# Fitting an antibody to the surface of YhcF

How can one binder satisfy charged side chains, exposed backbone and small nonpolar patches all at once? That is the problem posed by this site on YhcF, a GntR-family DNA-binding transcriptional regulator from Actinomycetes. Its helices display arginines and glutamates, while the neighbouring loops offer proline, glycine and alanine.

The target sequence, possibly a single domain of the protein: MIVTVDPAGAVPPFEQLRTQILDQVRTGALAVGTRLPTIRVLAEELGIAPNTVARAYRELEQDGVLETRGRNGTFVTAFGDAAQRRVQQEAASLAALVRRLGVDPREALRLVAAALRD

The starting antibody Fv: VH: QVQLVQSGAEVKKPGASVKVSCKAFGYTFTSYLIHWVRQAPGQGLEWVGWIHPKKWNTRYAQKFQGRVTMTRDTSISTAYMELSRLRSDDTAVYYCARDDDQDKNAGFDYWGQGTMVTVSS VL: DIQMTQSPSSVSASVGDRVTIACQASQSVDNFLNWYQQRPGKAPQLLIYKASSLQSGVPSRFSGSGSGTDFTLTINSLQPEDFATYYCQQMWGDEATFGGGTKLEIK

Structure prediction before any mutation:
Amino acid sequence: MIVTVDPAGAVPPFEQLRTQILDQVRTGALAVGTRLPTIRVLAEELGIAPNTVARAYRELEQDGVLETRGRNGTFVTAFGDAAQRRVQQEAASLAALVRRLGVDPREALRLVAAALRD
Amino acid sequence: QVQLVQSGAEVKKPGASVKVSCKAFGYTFTSYLIHWVRQAPGQGLEWVGWIHPKKWNTRYAQKFQGRVTMTRDTSISTAYMELSRLRSDDTAVYYCARDDDQDKNAGFDYWGQGTMVTVSS
Amino acid sequence: DIQMTQSPSSVSASVGDRVTIACQASQSVDNFLNWYQQRPGKAPQLLIYKASSLQSGVPSRFSGSGSGTDFTLTINSLQPEDFATYYCQQMWGDEATFGGGTKLEIK
């Protein structure tokens, strides 16, 4: 969601962007199914070349971290080891259920926290 | 209707500076990068760098680092490239070009007409 | 920095011929490879982007292929207006580098 790029840094801008997105996917800050900004919007926001963003997205797609759904955009996939991927998938399913049933997200978090203590 | 119009030809002596302008028409100037590319007589294309008109960010080819400055004036939709400490091998046509629109992430879709810069003693 | 090598440096062909122009990158550029046409005295014009996608308004006799390090531009049924110099360009690296160009001359 929130990324920063230092154009003067030793690490190339595309790599800075790629690693930040990957880290946010691995930690769950970017949930499975999250839609990323368009290449043009993100490039404009960061003040970098569109192809720099495109390269970062492409490398993440090749690694299975992102998927492109044509004009529908670019989305976070279930990524990581098998256990983490399974937990990410179940969390996405729970979020969909919470929205469908109209449960307050804060209440949903309390329920998950309680379940994890058992 | 997209058009890039560049300033006229320049003749300079070695050691001088030149500033070439590129005025944009027919699109939102601040939404697209402007690249600069040069071509010495009878030679191929050489990328000089880019400027992001909205954020002021620039990137220069290593060869030109320290001698080139790219700026812009968004009130008149105009980008500038200034090259200092000119040498005879800086004699070239200098083009501005717009980077791809809308998530195509393609190459340079519109080019200015070119500005001939001649550096001679 | 990623170097682009074009071959041949020039080619002569007749109207109606099929011409291929090769471009090789010093390292993989995925499909971030563009082709430009430059007629004498004119600015370059984009022909092909993303290795194989035809720019709007470009005749279908032009096509691009390849990925990674090896790319080709093909002109089927060469026309008199195709007399020009052709450049490949990679946009995968930090600097957008061009090939040395291939001059196409009509016999």

Every structure and every verdict on binding here comes from computation, not experiment. Antibody residues are marked HC (heavy chain) or LC (light chain), and unmarked residues belong to the target. Numbering runs sequentially along each chain. Each mutant is built from, and compared with, the best design so far, called the incumbent.

## HC CDR3 and LC CDR1

Q: Neither HC Lys104 nor LC Asn31 has a steady contact with the target. What does HC K104E / LC N31D do?

A: It is predicted to boost binding greatly, and the mutant becomes the incumbent. LC Asp31 forms a salt bridge with target Arg58, while HC Glu104 has no lasting partner. Added negative charge plausibly suits this arginine-bearing surface, but neither swap can be credited alone.

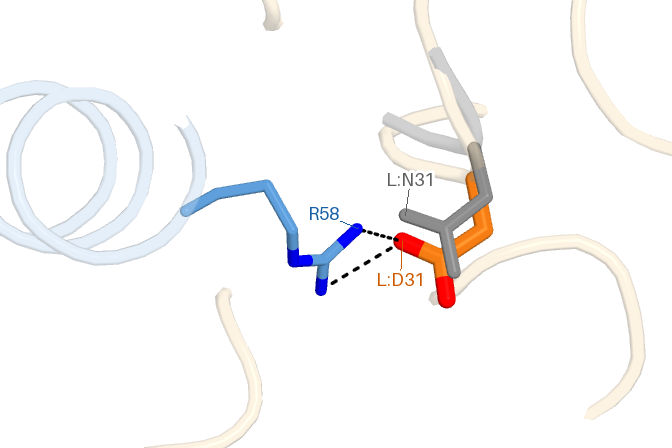
LC N31D beside target Arg58, with the old side chain gray, the new one orange and the target's residue blue. Each close-up shows one of several predicted models, with close polar atoms joined by dashes; the discussion ignores those that don't recur across predictions.

## The heavy chain at the target's loops

Q: HC Asn57 rests against target Pro7 and Gly47 and hydrogen-bonds to the backbone of Leu46 and Gly47. HC Arg59 bonds to the backbone of Pro7. How does HC N57L/R59T fare?

A: It underperforms badly in silico, and the incumbent stays. The mutant cannot be placed reliably on the target. Leucine's side chain cannot hydrogen-bond and threonine has little reach, so lost backbone bonds are a likely cause, through either swap or both.

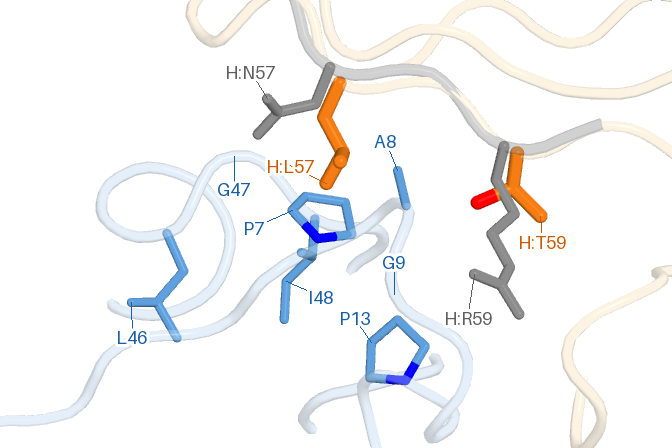
HC N57L/R59T laid onto the incumbent's pose, near target Pro7, Gly9, Leu46 and Gly47.

## The light chain along the arginine-bearing helix

Q: LC Lys50 in CDR2 sits close to target Arg58, one positive charge beside another. What follows from LC K50F?

A: The mutant is predicted to bind far more weakly and is set aside. No dependable binding pose emerges. Removing a repulsion might have been expected to help, so the contacts do not explain this result.

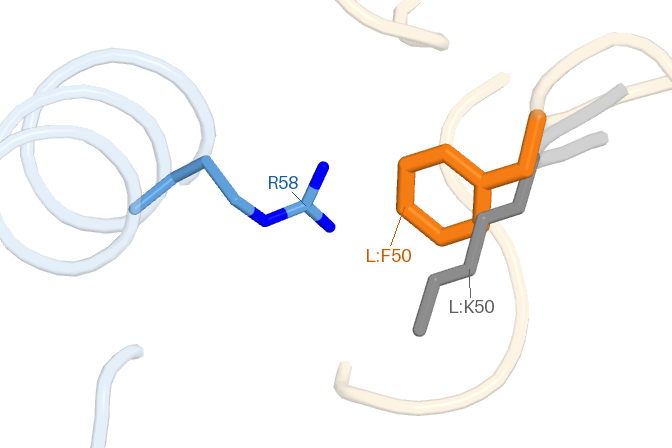
LC K50F beside target Arg58.

Q: LC Phe32 in CDR1 lies against target Ala54 and Arg55. What is the effect of LC F32H?

A: The swap is predicted to be very harmful and is not kept. The antibody's placement becomes uncertain. Histidine is smaller and more polar, and probably makes a poorer cover for alanine's methyl group and arginine's hydrocarbon stem.

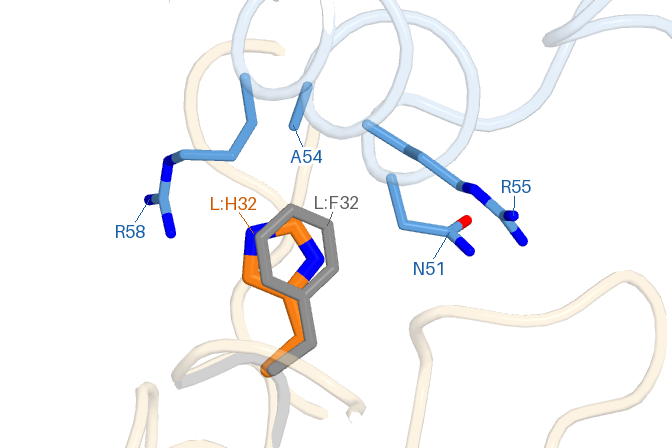
LC F32H laid onto the incumbent's pose, with target Asn51, Ala54, Arg55 and Arg58.

Q: LC Trp92 in CDR3 spans target Arg55, Arg58 and Glu59, and its backbone hydrogen-bonds to Arg55. What happens with LC W92F?

A: It is predicted to diminish binding sharply, so the tryptophan stays. There is no trustworthy pose to inspect, but a single ring presumably covers less of these long side chains than the broad indole does.

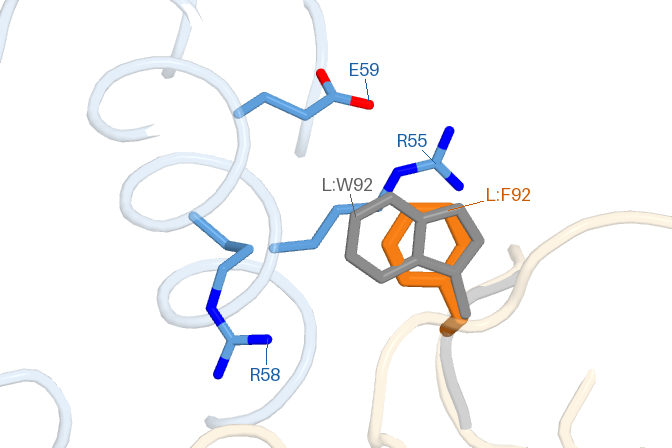
LC W92F laid onto the incumbent's pose, with target Arg55, Arg58 and Glu59.

Q: LC Asp30 in CDR1 sits against target Arg58, forms a salt bridge with it and hydrogen-bonds to Gln62. How does LC D30W compare?

A: This mutant underperforms in silico and is dropped. LC Trp30 leans on Gln62 but loses Arg58, suggesting that extra surface does not repay the loss of the polar bonds.

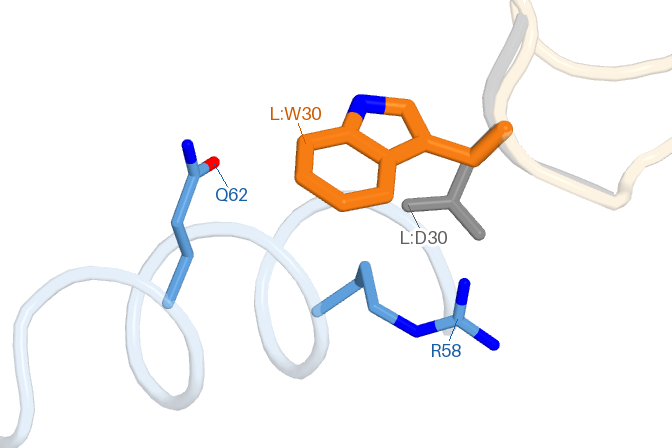
LC D30W with target Arg58 and Gln62.

## The CDR3 loops and the flank of HC CDR2

Q: HC Asp100 in CDR3 makes no persistent contact with the target. What comes of HC D100N?

A: The mutant is predicted to bind more tightly and takes over as the incumbent. HC Asn100 has no steady partner either, so direct contacts offer no explanation. Removing the charge may affect the loop's shape or electrostatics.

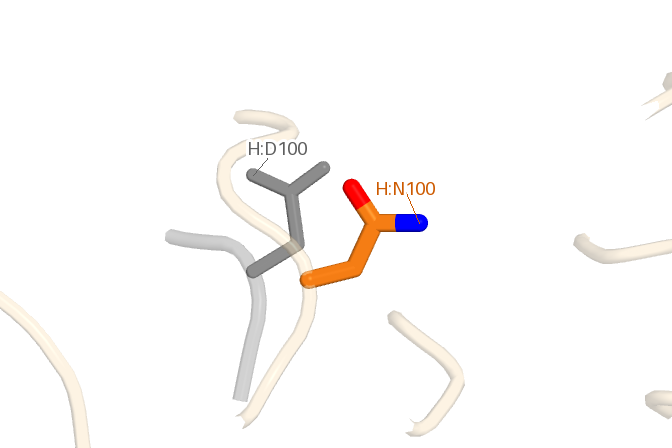
HC D100N, with no target residue near enough to be drawn.

Q: HC Arg59 now hydrogen-bonds to the backbone of target Pro7 and Gly9 and rests on Pro13. What does HC R59L do?

A: It is predicted to be harmless but brings no clear gain, so the incumbent stands. HC Leu59 only grazes Pro7. Elsewhere, HC Tyr32 meets target Arg40 and HC His52 meets target Glu44, which may offset the lost bonds.

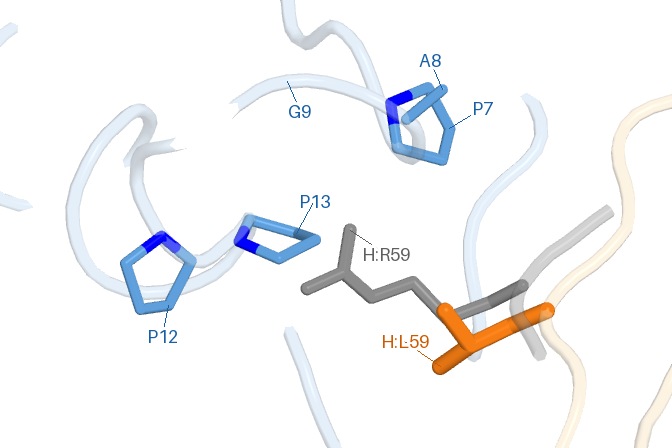
HC R59L near target Pro7, Gly9 and Pro13.

Q: With HC Asn100 in place, LC Trp92 still covers target Arg55, Arg58 and Glu59. How does LC W92F fare in this background?

A: Binding is again predicted to be much weaker, and the swap is rejected. LC Phe92 keeps the packing and backbone bond with Arg55 but no longer reaches Arg58 or Glu59. Although LC Phe32 picks up target Asn51, the result supports the idea that the indole's breadth matters.

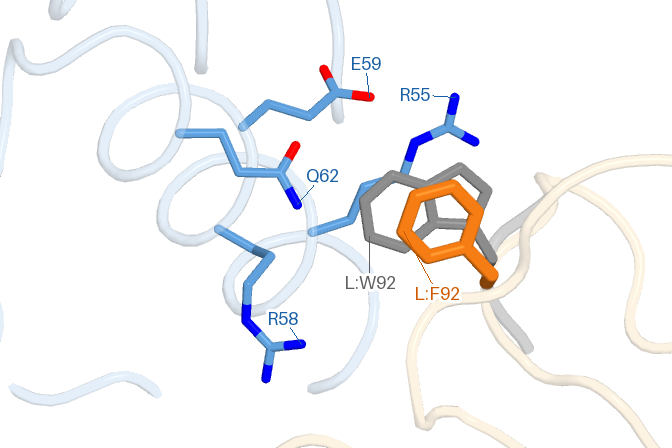
LC W92F with target Arg55, Arg58, Glu59 and Gln62.

Q: HC R59Y puts an aromatic ring where arginine touches target Pro7, Gly9 and Pro13. What is the result?

A: Predicted binding is about unchanged, and the arginine is retained. HC Tyr59 lies against Pro7 and Pro13, while LC Asp94 gains packing with target Pro13 and a hydrogen bond to Thr52. As with leucine, other contacts seem able to stand in for the backbone bonds.

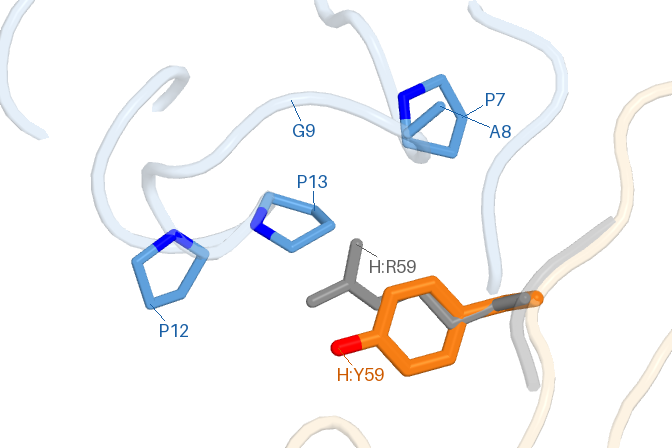
HC R59Y near target Pro7, Gly9 and Pro13.

## Acidic positions in the CDR3 loops and LC CDR1

Q: HC Asp99 just brushes target Pro50, while LC Asp30 bonds to target Arg58 and Gln62. What does HC D99Y / LC D30Y bring?

A: The pair is predicted to be strongly harmful and is discarded. HC Tyr99 and HC Asp101 settle against Pro50, and LC Tyr30 touches Arg58 and Gln62 without the former polar bonds. The missing salt bridge probably contributes, though this mutant cannot separate the two swaps.

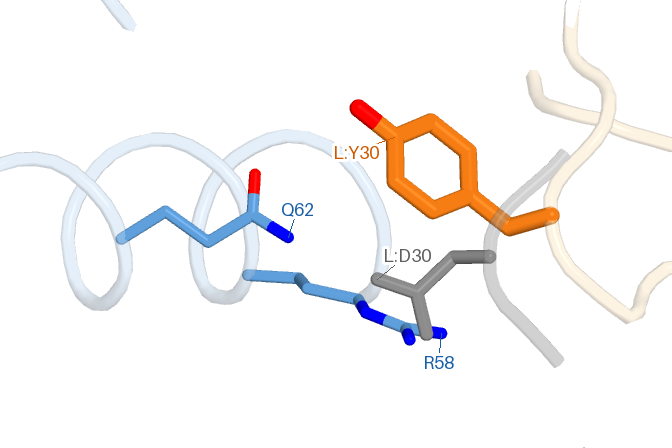
LC D30Y with target Arg58 and Gln62.

Q: LC Asp94 makes only glancing contact with target Pro13. How does LC D94M perform?

A: It is predicted to diminish binding, leaving the incumbent in place. LC Met94 reaches target Pro12 and Phe14, but HC Asn57 loses Pro7 and HC Arg59 loses its bond to Gly9. The longer side chain may shift the fit against the target's N-terminal loop.

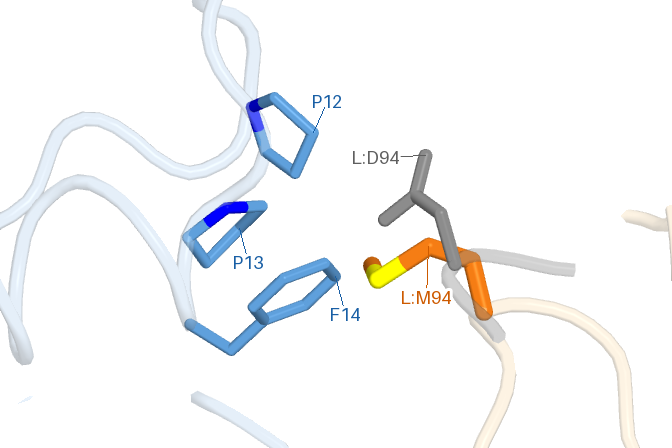
LC D94M with target Pro12, Pro13 and Phe14.

Q: HC Asp99 still scarcely reaches target Pro50. What about HC D99Q?

A: The mutant outperforms the incumbent in silico and replaces it. HC Gln99 hydrogen-bonds to target Asn51, which also gains contact with LC Phe32 and a bond to the backbone of LC Gly93. HC Glu104 now forms a salt bridge with target Arg58. In exchange, HC Leu33 loses Pro50, LC Asp30 loses Gln62 and LC Phe32 loses Arg55. A longer, neutral amide seems well suited to reaching Asn51, with the interface adjusting around it.

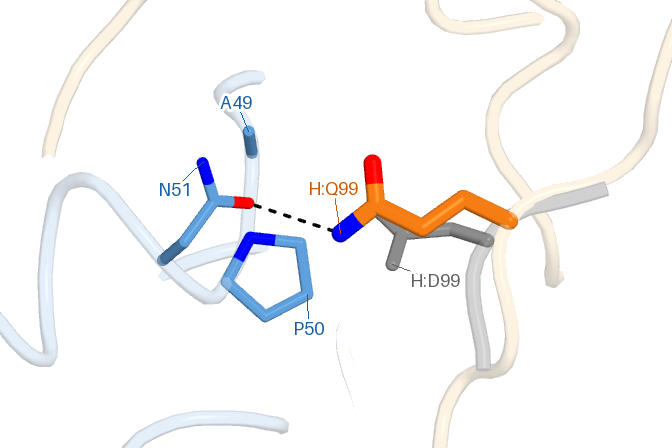
HC D99Q with target Ala49, Pro50 and Asn51.

Q: LC Asp30 now engages only target Arg58, through packing and a salt bridge. What does LC D30Y do on its own?

A: The mutant is predicted to bind more weakly and is not adopted. LC Tyr30 touches Gln62 instead of Arg58. LC Met91 gains packing with target Asn51 and LC Trp92 with Glu59, but LC Phe32 loses Arg58 and LC Gly93 loses its bonds to Asn51 and Thr52. Every aromatic replacement tried here removes the salt bridge, the likeliest shared cost.

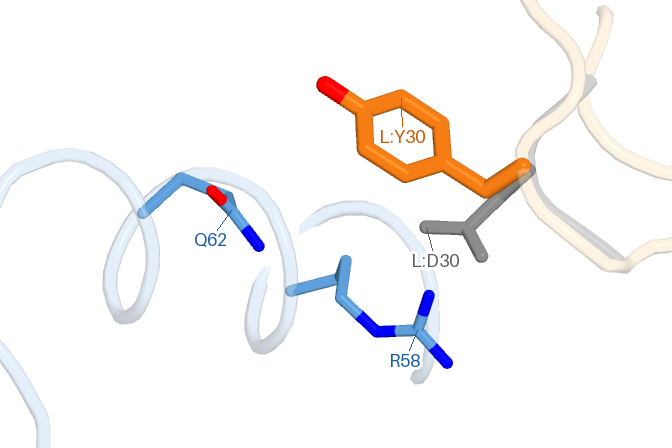
LC D30Y in the HC Gln99 background, with target Arg58 and Gln62.

## The whole interface

The best design carries HC D99Q/D100N/K104E and LC N31D. It is predicted to bind far more tightly than the start, and its interface is modelled with confidence.

Its sequence: VH: QVQLVQSGAEVKKPGASVKVSCKAFGYTFTSYLIHWVRQAPGQGLEWVGWIHPKKWNTRYAQKFQGRVTMTRDTSISTAYMELSRLRSDDTAVYYCARQNDQDENAGFDYWGQGTMVTVSS VL: DIQMTQSPSSVSASVGDRVTIACQASQSVDDFLNWYQQRPGKAPQLLIYKASSLQSGVPSRFSGSGSGTDFTLTINSLQPEDFATYYCQQMWGDEATFGGGTKLEIK

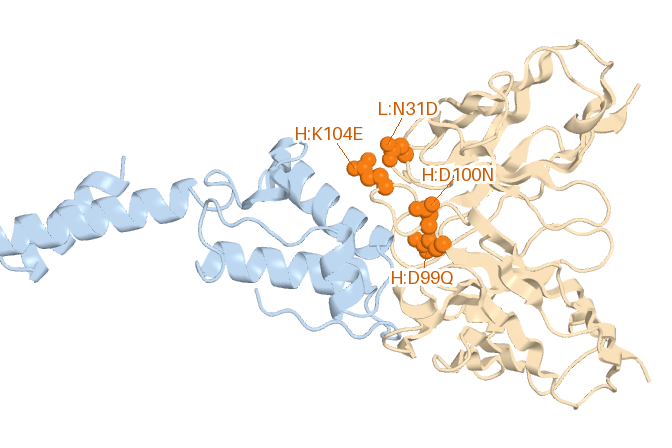
The final complex, with the target pale blue, the antibody pale orange and the side chains that differ from the start as orange spheres.

## What the target asks of a binder

The predictions favor carboxylates around target Arg58, supplied by LC Asp30, LC Asp31 and HC Glu104, although the last two were only tested together. Along the same helix they favor a nonpolar ring at LC Phe32 and a broad indole at LC Trp92. Acid is not preferred everywhere: neutral amides do better at HC Gln99, which bonds to target Asn51, and at HC Asn100, whose role is unexplained.

At the target's loops, the models favor keeping short polar side chains. LC Asp94 ends up bonded to Thr52 and the backbone of Phe14. HC Asn57 holds the backbone of Leu46 and Gly47, though its importance is inferred from a double mutant. HC position 59 is more forgiving, accepting arginine, leucine or tyrosine.

The predictions argue against aromatics at LC position 30, smaller rings at LC positions 32 and 92, and methionine at LC position 94. They also disfavor trading LC Lys50 for phenylalanine, however awkward its charge looks beside Arg58.